The binder covers a patch of bacterial filamentous hemagglutinin made mostly of loops, together with two strand residues and the beginning of the chain shown.

Target sequence: MIGANGVQVPSKTIWKGVGKERIDVENPNPGQRAGQLHYQDNQGNKYYYDSISNTFPDAPKKVNELLKDSNFKNAIDKGMKQYLGEK

Starting nanobody (VHH): EVQVVESGGGLVQPGGSLRLSCAASGFSSDYRVRTFGWYRQAPGNQHERVAIILLSGSTEYPDSVKGRFTISRDNAKNTGYLQMNSLKSEDTAVYYCATALISDGGRITVYWGQGTQVTVSS

The two are predicted to dock like this:
């Protein structure tokens, strides 16, 4: 399961955008429950990252366009490696 | 408990074919498999993604296997497949299946199998 080799963290904001936009990573119980990474927009909608496809599947196109921003993408890569233990 | 189980690995001669299977089970009815992915790792190397298939049926392959490997899925069985043709010695690796499960609320979780050995040798 994702996060099994990661760090225990209930929730951590790893990127902040305009207003309330953020990326959070959650790995509260490594090896017992799968961790996750999500983007939250200014309206409080959460979109979960699919690390197999490297996309936010079911998110609006504008959310996936943020993956072109190097700071946004690097935050995801760091969250995947540092907190979720993915390579 | 969610389980992801690979099968179909084995020993095959160069130029041969194998079909790997990836069965996902043990998740509640509010989850479904969004994405199947196949990865491989040879000793001393990092993991390489060799195929993905989305729920839409869209696929991606790296150049190293394009035209030789085909990923497919049977959604009724929650099973993904990797058809490997024209196998080469460099395809020797442990092959891992990964699944991204999606809930009705859009939550995504990822699970890995334990791997199945593929050996291409004369």

All structures and outcomes here come from computation, and none has been measured. Numbering is sequential along each chain rather than by an antibody scheme, and residues are the binder's unless labelled as the target's.

At the start, T35, A98 and V110 surround target I52, while R107 and I108 lie against target Y48. Each design makes swaps in the parent, the best design so far, and is ranked against it.

## Design 1

R107 rests on target Y48, and Y111 on target M1. What does R107F+Y111I do?

Prediction: It ranks far worse. F107 keeps its partner, but I111 only grazes target M1 and T109 leaves target A34. These losses may outweigh a new hydrogen bond from R34 to the backbone of target P57.

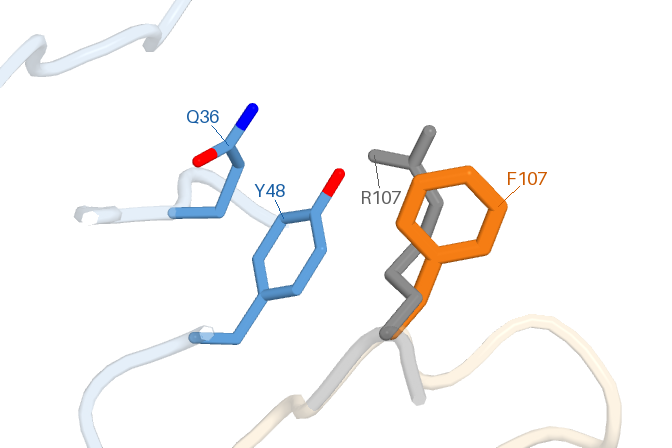
R107F beside target Q36 and Y48, with the old side chain gray, the new one orange and target residues blue. Here and below, any dashes link polar atoms that lie close in one sampled model; the discussion ignores those that don't recur across predictions.

## Design 2

T35 hydrogen-bonds to target D50, I108 touches target Y48, D50 and P57, and Y111 meets target M1. How does T35R+I108H+Y111M fare?

Prediction: The design ranks much worse and has no reliable pose. Arginine may crowd the threonine's site, though no swap can be blamed individually.

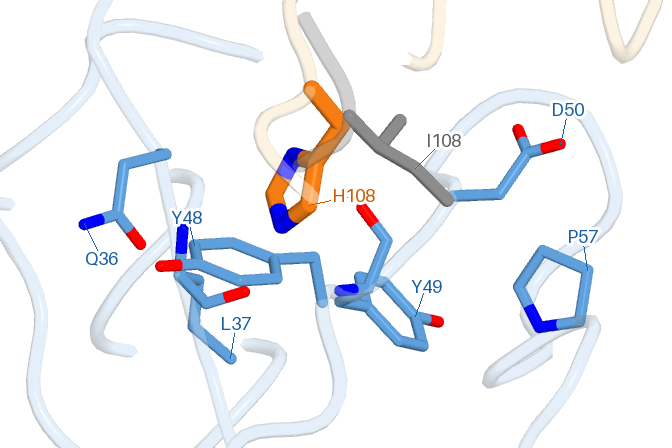
I108H overlaid on the parent's pose, near target Y48, D50 and P57.

## Design 3

What about T35Y+G106L+Y111T, which replaces the partners of target D50 and M1, plus a glycine grazing target Y48?

Prediction: It ranks far worse, with no dependable placement. Tyrosine keeps a hydroxyl at 35, but perhaps holds it too far out for target D50.

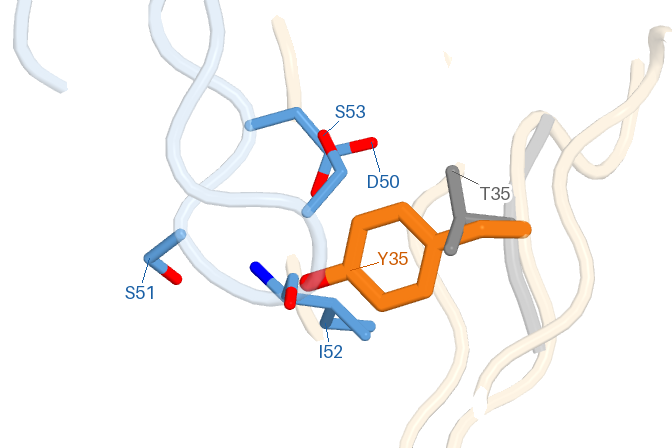
T35Y on the parent's pose, beside target D50 through S53.

## Design 4

How does T35L+G106K compare, altering the same contacts with target D50 and Y48 while keeping Y111?

Prediction: This also ranks far worse, and its pose is uncertain. Leucine cannot supply threonine's side-chain hydrogen bond, a plausible cost.

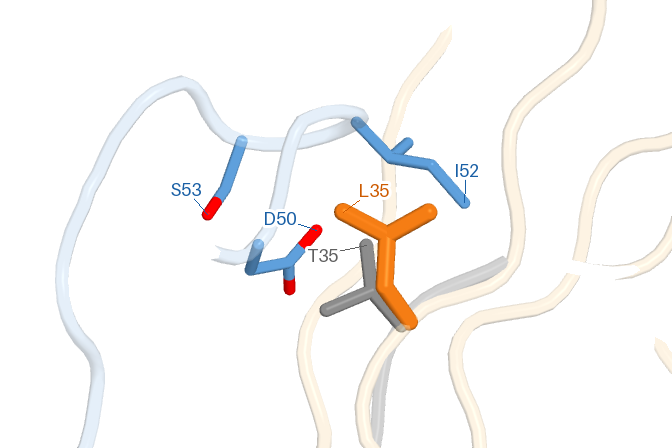
T35L on the parent's pose, with target D50, I52 and S53.

## Design 5

R34 leans on target P57, and T109 on target A34. What follows from R34D+T109S?

Prediction: The pair ranks much worse, without a trustworthy pose. The new aspartate might be repelled by target D50 and D58.

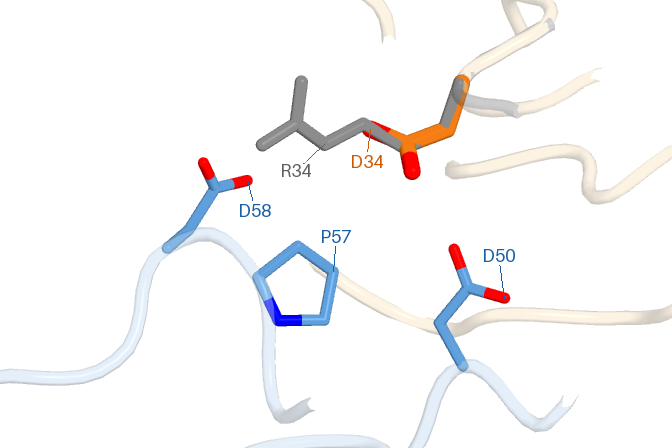
R34D on the parent's pose, near target D50, P57 and D58.

## Design 6

G37 grazes target I52, I108 lies against target Y48, and V110 contacts target I2 and I52. Where does G37Q+I108L+V110Y rank?

Prediction: Far worse than the parent. Its contacts are unresolved, but two larger side chains could overfill the space around target I52.

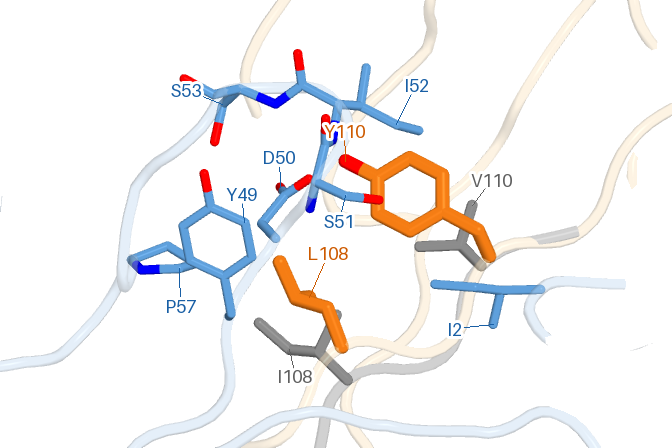
V110Y+I108L on the parent's pose, near target I2, D50 and I52.

## Design 7

R32 and L55 have no steady target partner, while R34 touches target P57. What comes of R32I+R34Y+L55Y?

Prediction: It ranks far worse. With no reliable pose, contacts cannot explain why.

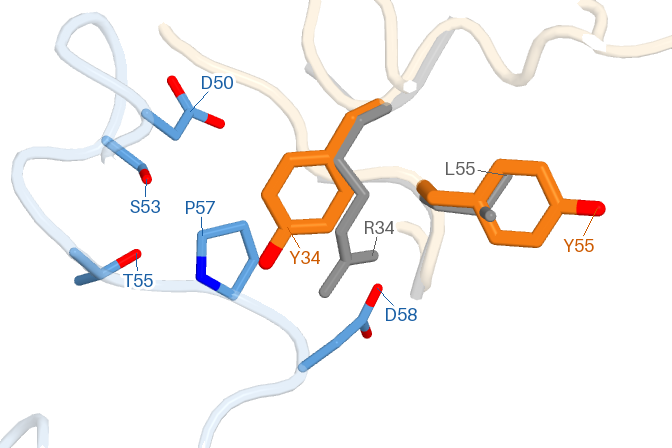
R34Y+L55Y on the parent's pose, near target S53, T55 and P57.

## Design 8

A98 sits against target I52, and I108 spans target Y48, D50 and P57. How does A98W+I108V do?

Prediction: This design ranks much worse and cannot be placed with confidence. Tryptophan may be too large for the alanine's space.

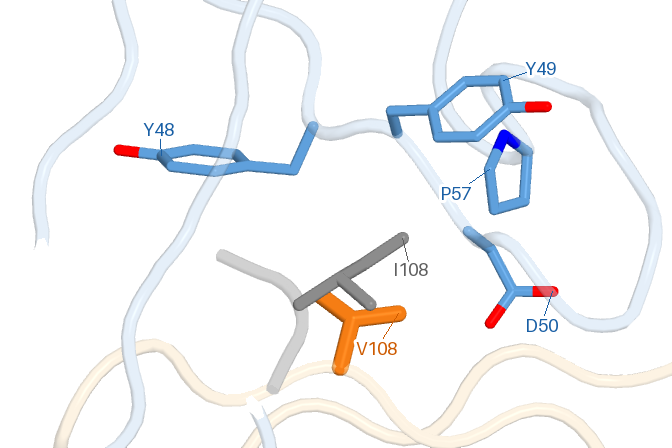
I108V with target Y48, Y49, D50 and P57.

## Design 9

V33 has no steady target contact, R34 touches target P57, and G106 grazes target Y48. What does V33I+R34Q+G106K bring?

Prediction: It ranks better and becomes the parent. Q34 still rests on target P57, K106 forms a salt bridge with target D58, and Y111 gains target A34, while I33 stays without a steady partner. The charge pair may help, but its share cannot be separated here.

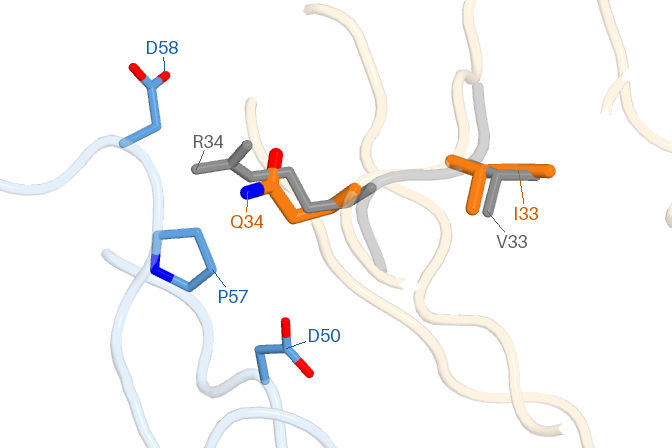
R34Q+V33I with target D50, P57 and D58.

## Design 10

T35 bonds to target D50, R107 touches target Y48 near the like-charged target R33, and Y111 meets target M1 and A34. What about T35D+R107T+Y111F?

Prediction: The trio ranks far worse, leaving the pose in doubt. Any relief of positive-charge repulsion may be outweighed by putting an acid beside target D50.

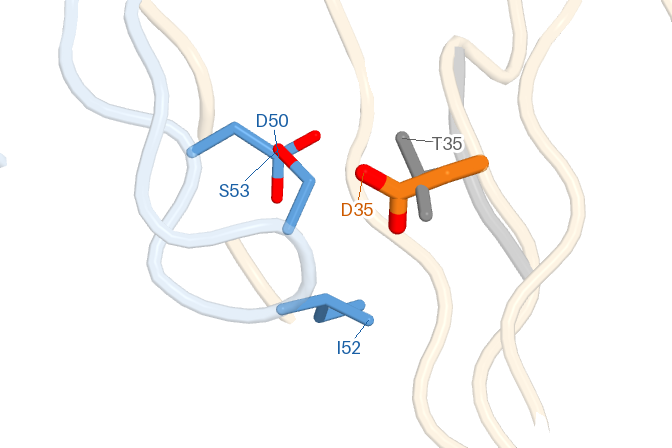
T35D on the parent's pose, beside target D50, I52 and S53.

## Design 11

A100 lightly brushes target D50 and I52, and I108 also touches target D50. How does A100Y+I108L rank?

Prediction: Much worse, with no dependable pose. Tyrosine's bulk or leucine's different branching could spoil the fit.

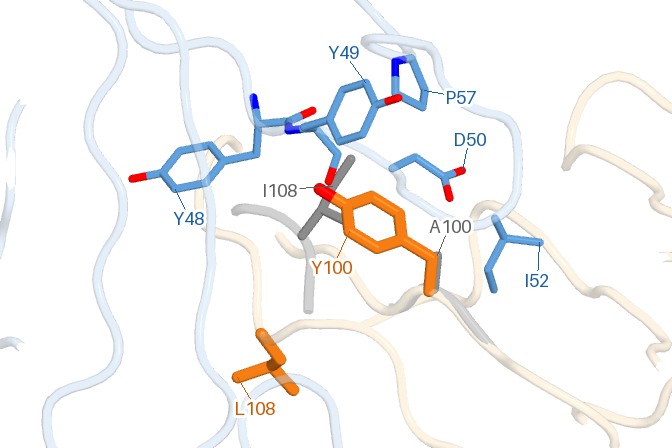
I108L+A100Y on the parent's pose, near target Y48, D50 and I52.

## Design 12

What happens with A98G+K106A, which trims the residues contacting target I52 and D58?

Prediction: It ranks worse. G98 only skims target I52, and A106 touches target D58 without a salt bridge. Y39 and W112 gain contacts with target I52, apparently too little to compensate. Losing the methyl at 98 may loosen the hydrophobic fit.

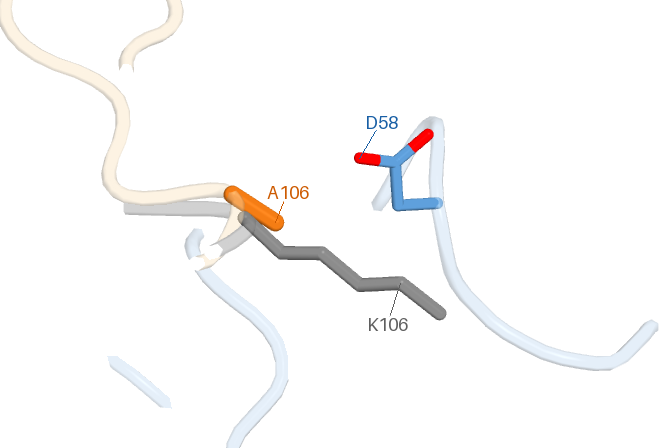
K106A beside target D58.

## Design 13

K106 pairs with target D58, and T109 rests on target A34. What is the effect of K106G+T109A?

Prediction: The design ranks better and is the new parent. Both positions now touch the target only faintly. I108 trades target P57 for target Y49, and Y111 loses target A34. The salt bridge appears dispensable. Smaller residues may let the CDR3 loop settle differently, though the contacts give no clear explanation.

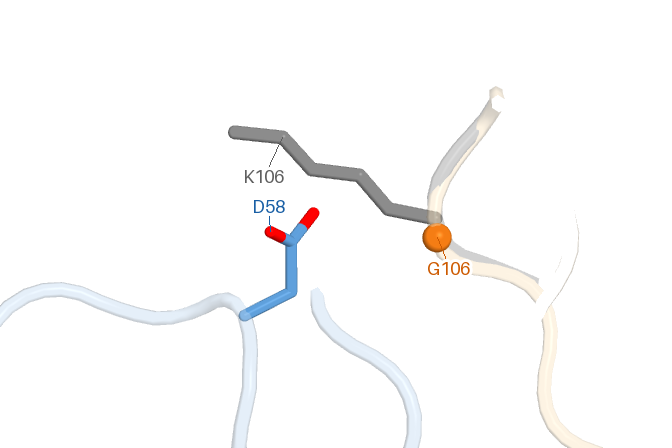
K106G beside target D58.

## Design 14

G37 grazes target I52, R107 hydrogen-bonds to target Y48, and I108 lies along target Y48 through D50. How does G37T+R107K+I108V fare?

Prediction: It ranks far worse, with placement uncertain. Lysine and valine may fall short of the old contacts, or threonine may crowd target I52.

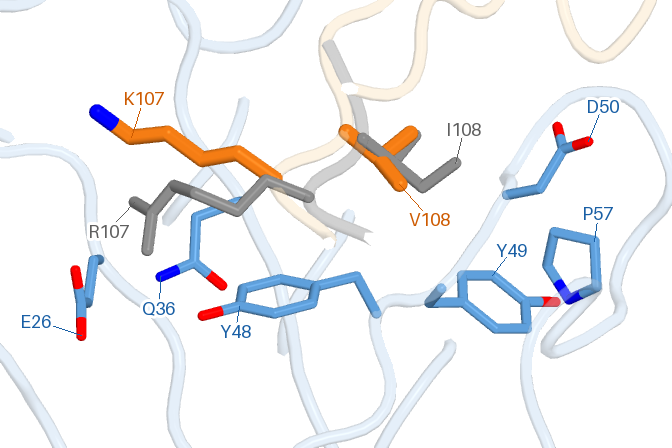
I108V+R107K on the parent's pose, near target Y48, Y49 and D50.

## Design 15

T35 bonds to target D50, A109 skims target A34, and V110 pairs backbones with target I2. What does T35W+A109I+V110H do?

Prediction: It ranks much worse, and the pose shifts. W35 and H110 both hydrogen-bond to target D50, and W35 also to target S53. However, I109 has no steady partner, the backbone bond to target I2 disappears, and A98 and R107 lose their packing. The new bonds seem a poor exchange for the original fit.

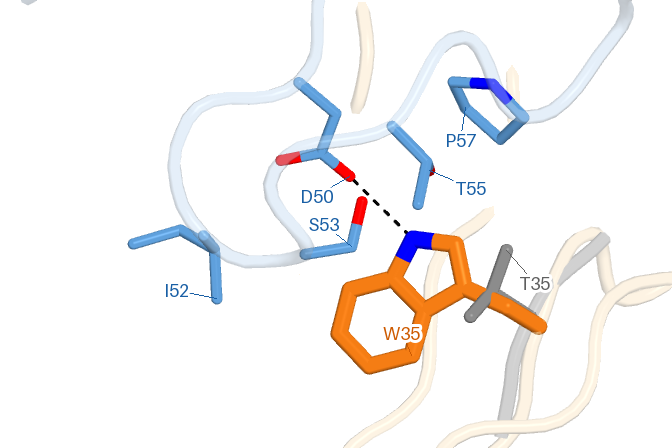
T35W near target D50, S53 and P57, with the parent laid onto the new pose.

## Design 16

T99 brushes target I52, V110 touches target I2 and I52, and Y111 meets target M1. What about T99R+V110T+Y111R?

Prediction: The result ranks far worse and lacks a reliable pose. Charged and polar side chains probably suit these hydrophobic partners poorly.

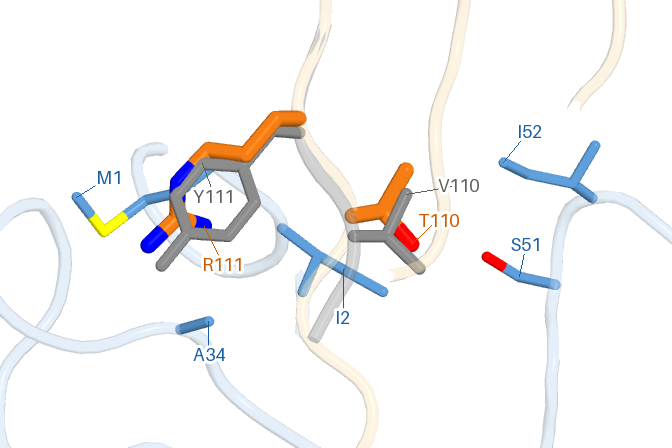
V110T+Y111R on the parent's pose, near target M1, I2 and I52.

## Design 17

T35 contacts target D50 and I52, while I102 just reaches target D58. Where does T35L+I102R rank?

Prediction: Far worse, with its contacts unresolved. As in design 4, the missing hydroxyl at 35 is a possible cause.

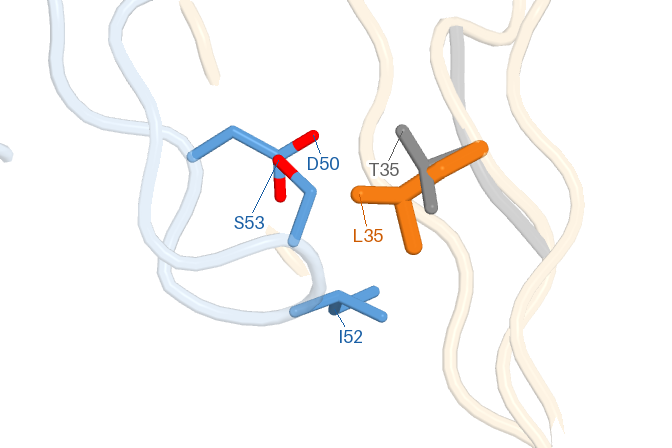
T35L on the parent's pose, beside target D50, I52 and S53.

## Design 18

Q34 rests on target P57, I108 on target Y48 through D50, and Y111 on target M1. How does Q34V+I108Y+Y111M compare?

Prediction: It ranks much worse and has no trustworthy pose. An aromatic ring may not fit where isoleucine does.

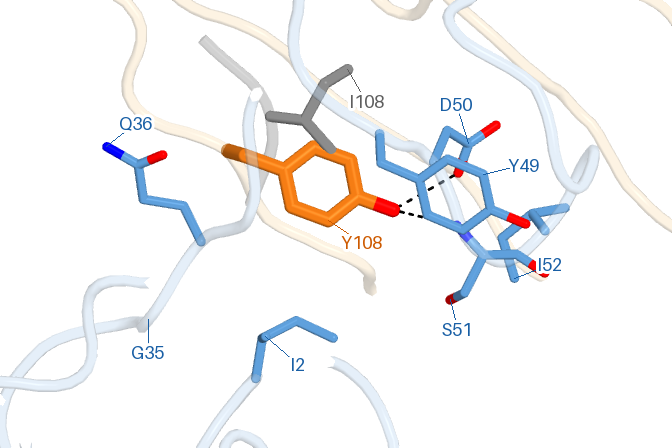
I108Y with target I2, Q36, Y49 and D50.

## What the target wants

Design 13 is the overall best and ranks far better than the start. It carries V33I+R34Q+T109A, with position 106 back to glycine, and its interface is predicted with confidence.

Final sequence: EVQVVESGGGLVQPGGSLRLSCAASGFSSDYRIQTFGWYRQAPGNQHERVAIILLSGSTEYPDSVKGRFTISRDNAKNTGYLQMNSLKSEDTAVYYCATALISDGGRIAVYWGQGTQVTVSS

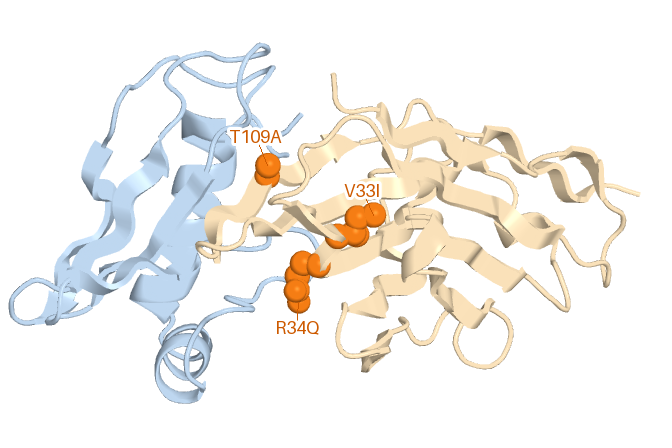
The final complex, with the target pale blue, the binder pale orange and side chains that differ from the start as orange spheres.

The predictions favor compact side chains around target I52: A98, A100, V110 and T35, whose hydroxyl suits target D50. Framework R49 adds a hydrogen bond to the backbone of target I52, and V110 pairs backbones with target I2. R107 and the branched I108 cover target Y48, aromatic Y111 covers target M1, and neutral Q34 rests on target P57.

Predicted gains come from modest swaps around this core, although none is tested alone. The predictions disfavor combinations that replace T35, I108 or Y111, add bulk around target I52, put acids near target D50, or bring polar groups against target M1 and I2.